# Design review: a nanobody against a bacterial monooxygenase

The starting design is a 121-residue nanobody (VHH) modelled against a largely helical surface of a bacterial monooxygenase. Every structure and binding outcome here comes from computation, and none has been measured.

Target sequence: MTEGPTLLIFDFPARPPGGPEQVAALRALAKDIAAEPGLLWKIWTESAEEKRAGGVYLFRSRAAAEAYHARHAARLAKAGITEIEATYRDVNETLSRVTRAPLG

Starting design: EVQLVESGGGVVQPGGSLRLSCAASGFTFSDAIMYWYRQAAGIERELIARINEDGSTYYVDSVKGRFTISRDNSENTMYLQMNSLRAEDTGLYYCAALVFSLELGGPVLYWGQGTLVTVSS

Modelled complex:
């Protein structure tokens, strides 16, 4: 398995935050995710229509992406959240740099 | 009812040590991400350390190497060992817990009342 950058597309059922306290909780979570080993960046994604949220993550390696995925999915499952979706993609670095992707 | 109760604050000389505790109830402690925040006078609360459910830790640069966060899931208690204390460490120290809520469709953050640490010569 290549050790190159890995894209993780991860989402799950969620609702928009109901007020400032939930916004603050999301900001605390974002600071945690920013410190995740091997994470280069996350684009936070949401769909109010589908009632889903999540993100597109770029990790330095597949192993780092898998470690995060396992931890976060377990956290959500313990809270009773189901219908968690995760997709992995290898990154074509050469073509992505031509289109100015922030690969680090 | 969720409760987070900090203890162990006090007055200490520069270079000294203190150990803070946070006793938790009203939620499944082992499922929570646990935090220590600090608030100096006239400043917003700042994160200083975090410990995940699995025990993995994070520290801001200003405390790294001097503070150690830990948790005891069997006692529903989180700790902060503070060594080599400095005047700038003076402030109100808060325990916080983050858990996910199916009902709210997202994370929830709970706060303690704070314990005062004063570092003075």
């Amino acid at each position: 398995m290549t050790e190159g950058p890995t894209l993780l597309i991860f989402d799950f059922p969620a609702r928009p935050p109901g007020g400032p306290e939930q916004v603050a909780a999301l900001r605390a979570l974002a600071k945690d995710i920013a410190a995740e080993p091997g994470l280069l960046w996350k684009i936070w994604t949401e769909s109010a229509e589908e009632k889903r949220a999540g993100g597109v993550y770029l990790f330095r390696s597949r192993a780092a992406a898998e470690a995060y995925h396992a931890r976060h999915a377990a956290r959500l499952a313990k809270a009773g959240i189901t219908e968690i979706e995760a997709t992995y993609r290898d990154v074509n670095e050469t073509l992505s740099r031509v289109t100015r992707a922030p690969l680090g | 009812e969720v409760q987070l109760v900090e203890s162990g604050g006090g007055v200490v000389q520069p270079g000294g040590s203190l150990r803070l505790s946070c006793a938790a109830s009203g939620f499944t402690f082992s499922d929570a991400i646990m935090y220590w925040y600090r608030q100096a006078a006239g400043i917003e609360r700042e994160l200083i350390a975090r410990i995940n459910e699995d025990g993995s830790t994070y520290y801001v640069d200003s405390v790294k190497g001097r503070f150690t966060i830990s948790r005891d899931n069997s006692e529903n208690t989180m700790y902060l060992q503070m060594n080599s204390l400095r005047a700038e460490d003076t402030g109100l120290y808060y325990c916080a817990a983050l858990v996910f809520s199916l009902e709210l469709g997202g994370p929830v953050l709970y706060w303690g009342q704070g314990t005062l640490v004063t570092v003075s010569s």

Residues are numbered sequentially along each chain, without an antibody numbering scheme.

The binder's CDR3 makes most of the nonpolar contact. Its L98, P107 and L109 lie along the target helix bearing A25, L26, A28 and L29, while its F100 sits between target L29 and a second helix carrying H72, R75 and L76. At the loop's tip, binder L102 meets target G80, and the backbone at E103 and G105 hydrogen-bonds to target R15.

CDR2 supplies charge pairs: binder R50, E53 and D54 form salt bridges with target D32, R75 and R71, respectively. Binder Y58 rests on target A35, and in CDR1, I33 and Y35 lean against target R75 and D32.

Each candidate is made from, and compared with, the reference, meaning the best design so far.

## 1. D31G, E53K and E103D

With one edit in each CDR, D31G, E53K and E103D, this candidate ranks far worse and is dropped. In the reference, binder D31 grazes target K78, E53 pairs with target R75, and the E103 backbone bonds to target R15. The candidate cannot be placed reliably. A lysine facing R75 would turn attraction into repulsion, a plausible cause, but no edit is isolated here.

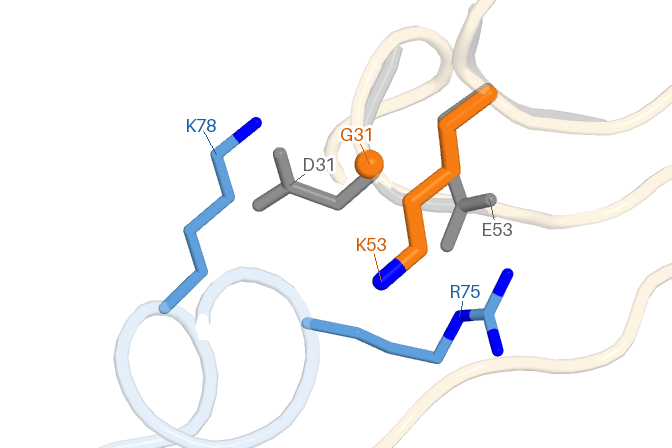
E53K and D31G laid onto the reference's pose near target R75 and K78, with old side chains gray, new ones orange and target residues blue. These views use one predicted model apiece and draw its polar contacts as dashes; the text goes by what most predictions agree on, which may be fewer bonds.

## 2. G106R

G106R, in CDR3, is computed to be unfavorable and is set aside. The glycine has no lasting contact, whereas the arginine reaches target P17 and L26, bonds to the R15 backbone and forms a salt bridge with E46. Binder P107 gains target L29, and a backbone bond to R15 shifts from binder G105 to L104. These added contacts do not explain the decline.

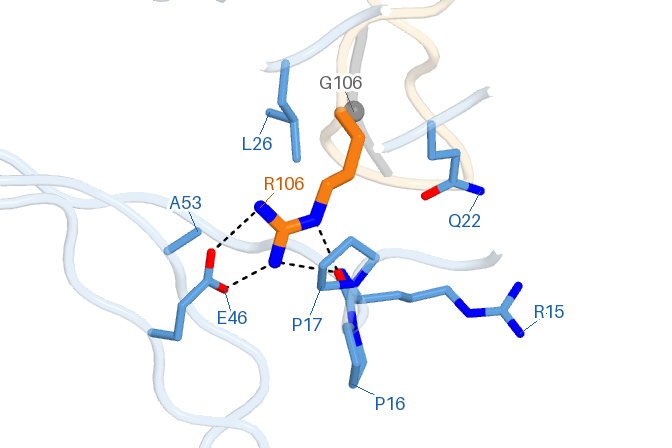
G106R with target R15, P17, Q22, L26 and E46.

## 3. F100L

Computed binding goes down sharply with F100L in CDR3, so phenylalanine stays. Its ring spans the two target helices, from L29 to H72, R75 and L76, and with leucine the model finds no dependable pose. Leucine is also hydrophobic, which suggests that the ring's reach and flat shape matter.

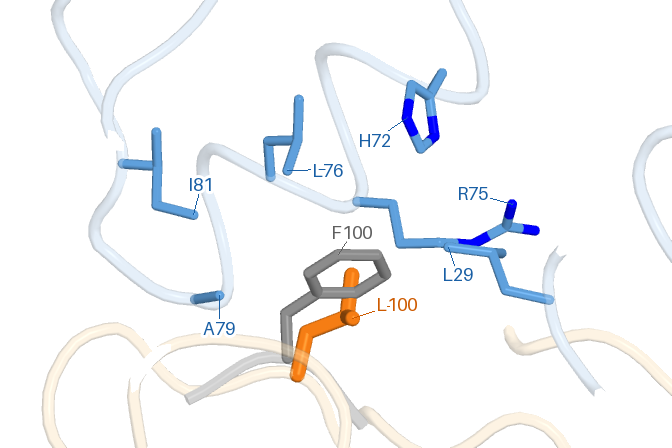
F100L among target L29, H72, R75, L76, A79 and I81.

## 4. P107F

P107F, also in CDR3, makes the design far less likely to bind, by the model, and is discarded. The compact proline lies against target A25 and L26, while the candidate has no convincing placement. The larger ring may crowd the helix, though no new contacts are available to confirm this.

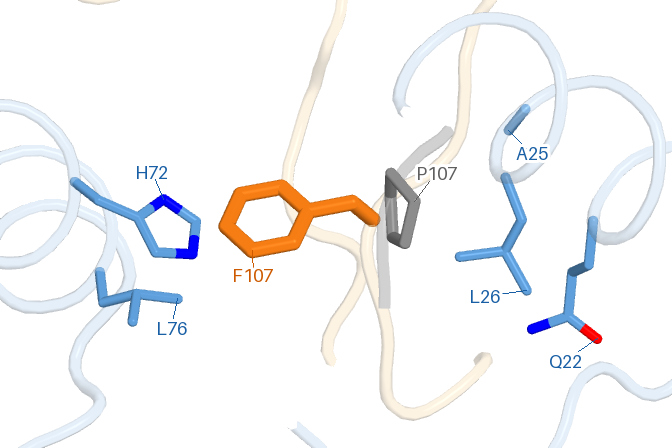
P107F near target Q22, A25, L26, H72 and L76.

## 5. D31W

The CDR1 edit D31W leaves the ranking about level, and the reference stands. Aspartate only brushes target K78, whereas tryptophan lies against it. An aromatic ring can cover the aliphatic stem of a lysine, but that contact appears to be worth little here.

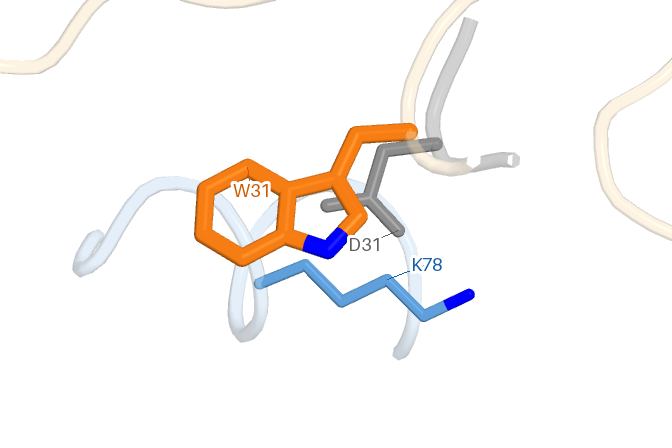
D31W beside target K78.

## 6. V108L

With V108L in CDR3, computed binding is essentially unchanged, and valine is retained. Valine skims target A25, and leucine skims both A25 and Q22. Elsewhere, binder N52 gains contact with target R71. Position 108 seems too peripheral for an extra carbon to count.

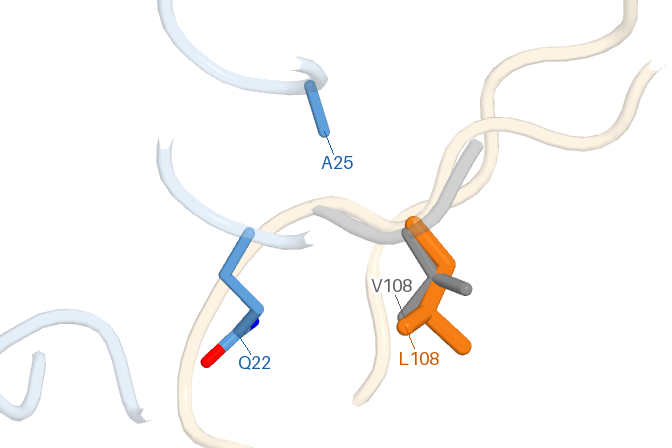
V108L with target Q22 and A25.

## 7. P107A

P107A ranks about the same as the reference and is not adopted. Alanine keeps only a light touch on target A25 and leaves L26. Binder I33 gains target D32 and binder Y35 gains target A28, while F100 loses target H72 and L76 and G105 loses its bond to target R15. Set beside P107F, this suggests that small size matters more than proline's rigidity.

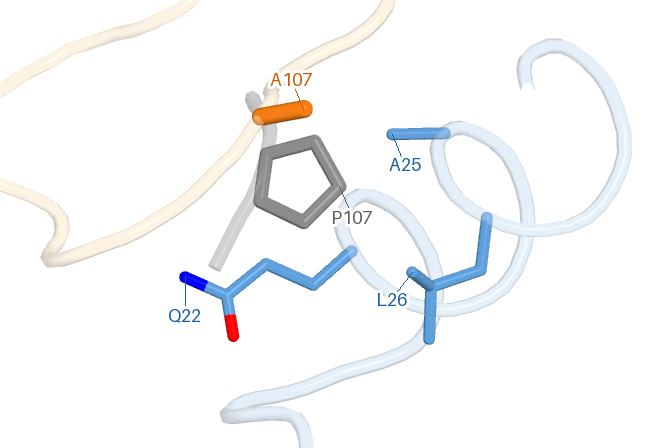
P107A near target Q22, A25 and L26.

## 8. L102W

The modelled interaction gets weaker with L102W at the CDR3 tip, so leucine remains. Leucine meets target G80, while tryptophan spreads over target P13, A14, R15 and I81 and bonds to R15 through its backbone. Binder L98 gains target A25, but G105 loses its backbone bond to target R15. Accommodating the indole may cost the loop more than the added surface returns.

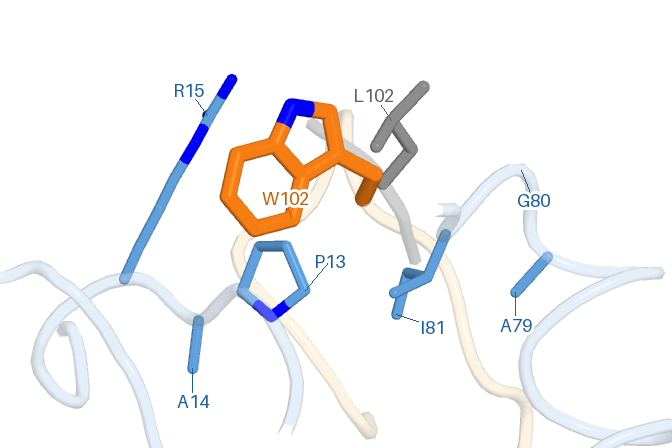
L102W with target P13, A14, R15, G80 and I81.

## 9. P107L

P107L is computed to be strongly unfavorable and is dropped. Proline's seat on target A25 and L26 gives way to a complex the model cannot settle. With leucine and phenylalanine both failing and alanine tolerated, limited room against this helix is the simplest inference.

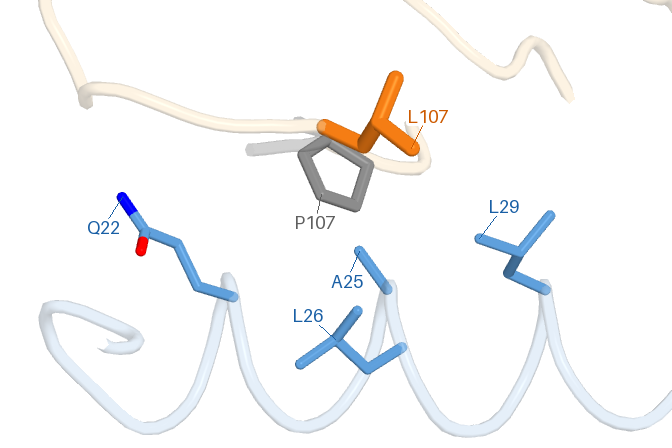
P107L near target Q22, A25, L26 and L29.

## 10. D54E

D54E, in CDR2, ranks better and becomes the reference. Both acids form a salt bridge with target R71, but glutamate is one methylene longer. Binder I33 now also meets target D32, and binder Y35 rests on target A28 and hydrogen-bonds to its backbone. The longer link may let CDR1 settle while preserving the charge pair, although the same CDR1 gains accompany P107A without net benefit.

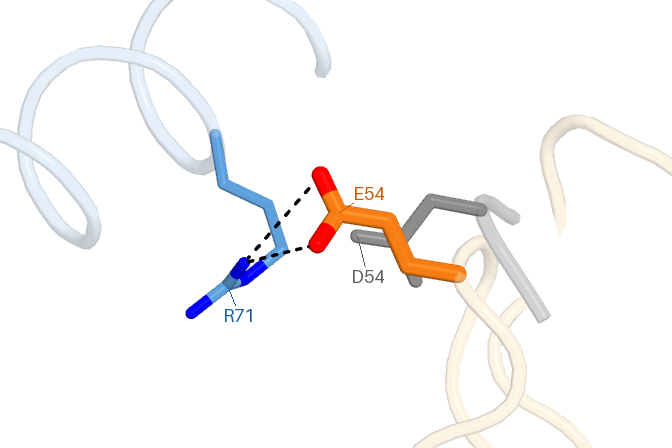
D54E beside target R71.

## 11. D31Y

Computed binding holds steady with D31Y, and aspartate is kept. In the current reference, binder D31 lies against target K78 and forms a salt bridge with it. Tyrosine trades that bridge for broader contact with target A74, R75 and K78, while binder T28, E53 and F100 gain target K78, R71 and F12, respectively. The exchange appears roughly even.

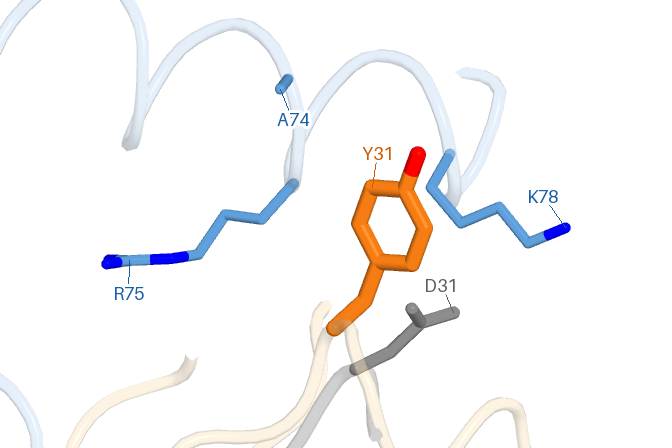
D31Y with target A74, R75 and K78.

## 12. E53W

The CDR2 edit E53W ranks far worse and is discarded. Glutamate lies along target R75 and pairs with its charge, whereas the tryptophan candidate has no trustworthy pose. Together with the earlier candidate containing E53K, this points to a need for an acid here, though tryptophan's bulk could also contribute.

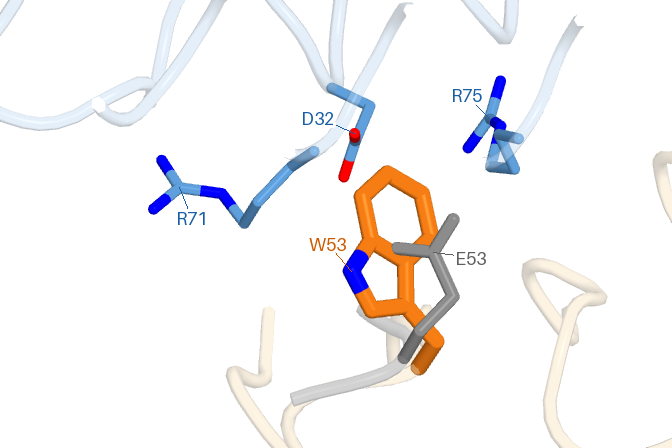
E53W near target D32, R71 and R75.

## 13. D31P

By the model, D31P is much less likely to bind, and the reference is unchanged. Proline still touches target K78 but cannot form the salt bridge. Binder E53 shifts its packing from target R75 to R71, and binder L102 loses target I81. Since tyrosine gives up the same bridge without penalty, proline's constraint on the CDR1 backbone is the likelier cause.

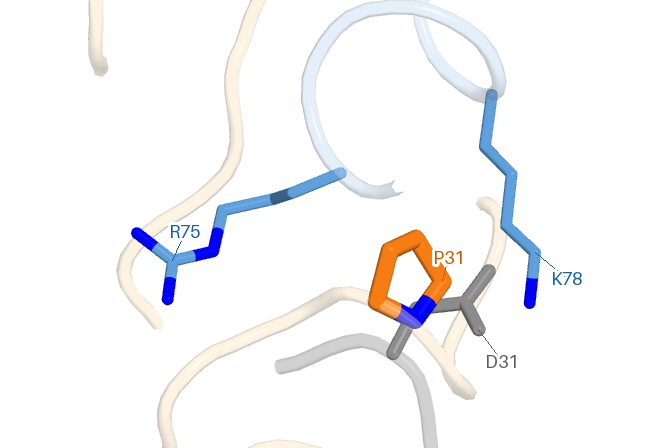
D31P with target R75 and K78.

## 14. L109W

L109W, late in CDR3, makes the modelled interaction much weaker and is not kept. Leucine fits over target A25 and A28, and no reliable arrangement emerges with tryptophan. These alanines offer a shallow helix face that probably suits a medium aliphatic side chain better than a broad, rigid indole.

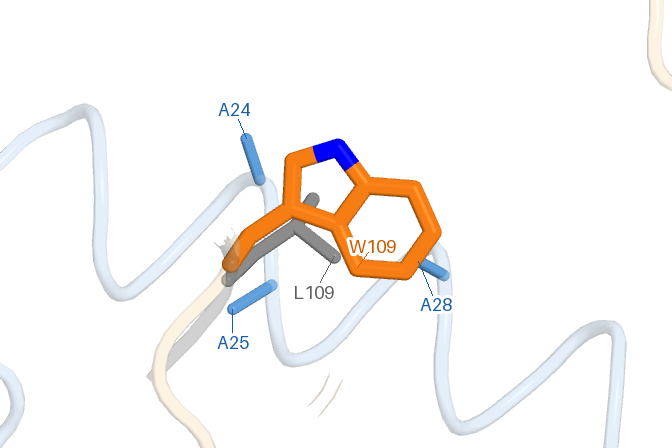
L109W near target A24, A25 and A28.

## 15. S101I

Computed binding goes up with the CDR3 edit S101I, which joins D54E in the reference. Serine grazes target A79 and I81, and isoleucine likewise only grazes K78 and A79. The neighbors change more: binder L102 gains a backbone-to-backbone hydrogen bond with target K78, and F100 exchanges target H72 and L76 for A79. Binder E53 loses its packing against target R75. The branched side chain may therefore act indirectly, through loop shape.

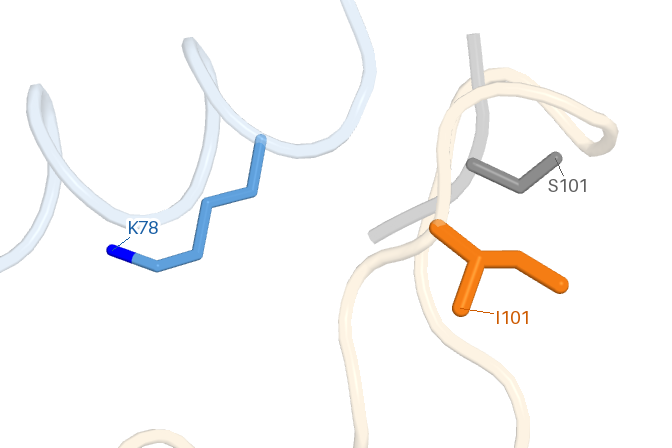
S101I beside target K78.

## 16. Y58I

Y58I, in CDR2, is computed to be unfavorable, so tyrosine stays. Either residue contacts target A35, but with isoleucine, binder Y35 loses its packing and hydrogen bond at target A28, and framework L47 leaves target K31. The aromatic ring may help hold this side of the nanobody against the helix.

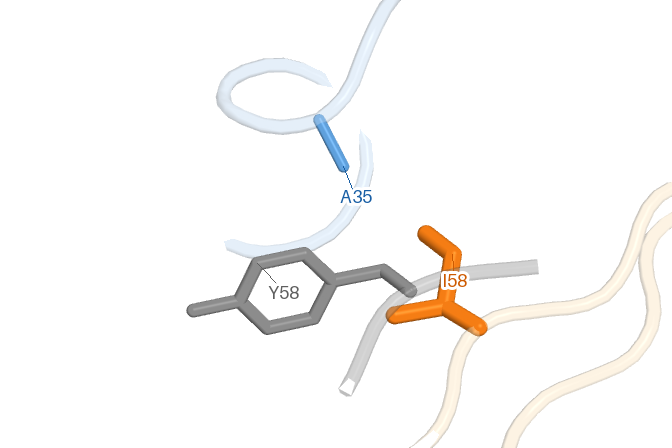
Y58I beside target A35.

## 17. I33H, I101M and G106F

Combining I33H in CDR1 with I101M and G106F in CDR3 sends computed binding far down, and none is retained. In the reference, binder I33 sits against target D32 and R75, while I101 and G106 only skim the area around target A79. The candidate's placement is uncertain. A polar ring at 33 or added bulk at 106 could be responsible, but the three edits cannot be separated.

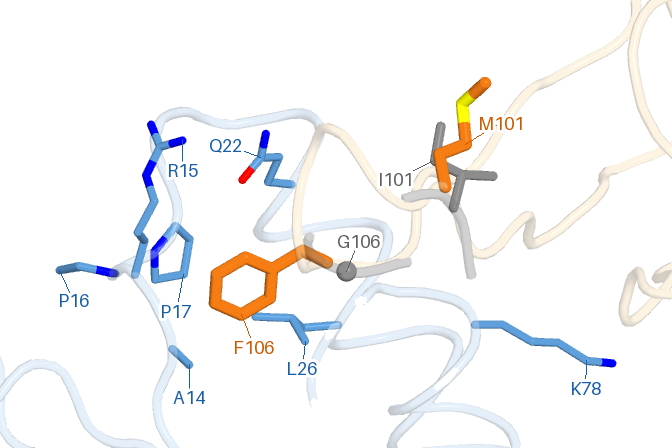
G106F and I101M near target R15, P17, Q22, L26 and K78.

## 18. L104K

L104K, in CDR3, is computed to be about neutral, and the reference stands. Leucine makes glancing contact with target R15 and Q22, and lysine with R15 alone. Tolerance of so different a side chain suggests that this position faces mostly solvent.

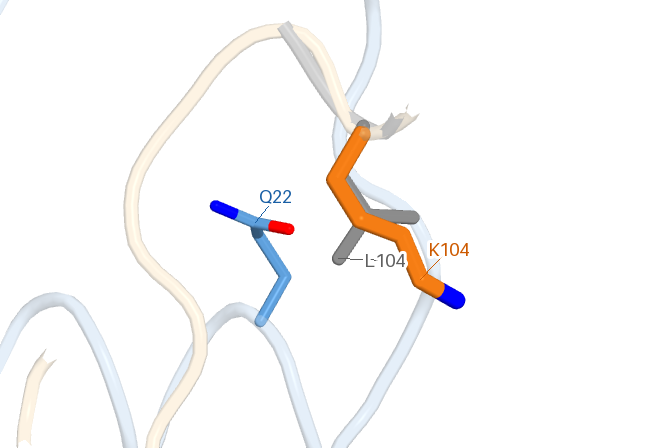
L104K beside target Q22.

## 19. I101S, L104K and G106R

Together, the CDR3 edits I101S, L104K and G106R rank better, and all are carried forward. The restored serine brushes target K78 and A79 as isoleucine does, and K104 has no persistent contact. Where G106 skims target A79, R106 lies against target Q22, unlike its placement near E46 in candidate 2. Binder L109 gains target A24, while L98 loses target A28 and P107 loses target A25. None of these choices helps in the earlier single-edit comparisons, so the gain probably depends on their combination or on the D54E background.

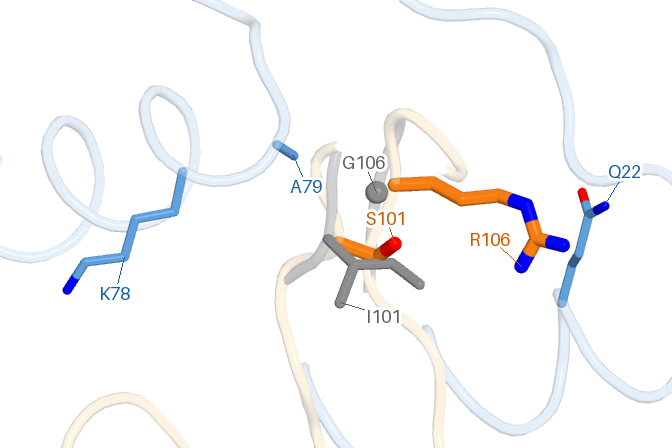
I101S and G106R with target Q22, K78 and A79.

## The final design

Candidate 19 is the best overall and ranks far better than the start, from which it differs by D54E, L104K and G106R. Its interface is predicted with confidence, and the backbone bond from binder L102 to target K78 survives the return to S101.

Final sequence: EVQLVESGGGVVQPGGSLRLSCAASGFTFSDAIMYWYRQAAGIERELIARINEEGSTYYVDSVKGRFTISRDNSENTMYLQMNSLRAEDTGLYYCAALVFSLEKGRPVLYWGQGTLVTVSS

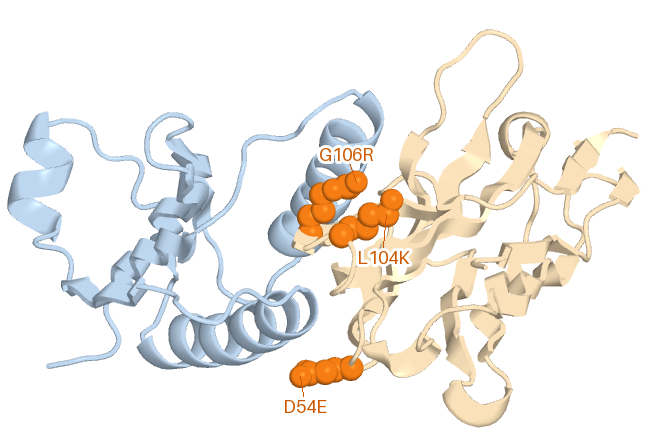
The whole final complex, with the target pale blue, the binder pale orange and side chains that differ from the start as orange spheres.

## What this target wants from a binder

The predictions favor a closely fitted hydrophobic center: an aromatic F100 against target L29, R75 and A79, with binder L98 and L109 along the alanine-rich helix. Beside it they favor complementary charges, with binder R50 facing target D32, E53 facing target R75, and glutamate in preference to aspartate at 54 facing target R71. Binder I33, Y35, L47 and an aromatic Y58 extend the interface along target A28 to A35.

Binder positions 31, 104 and 108 appear more permissive, and the preferences at 101 and 106 seem to depend on the surrounding sequence. The predictions argue against proline at 31, replacing the acid at 53, large side chains at 107, and tryptophan at 102 or 109. Added contact alone is a poor guide on this surface, where the model favors keeping the charge pairs intact and CDR3 seated against the helices.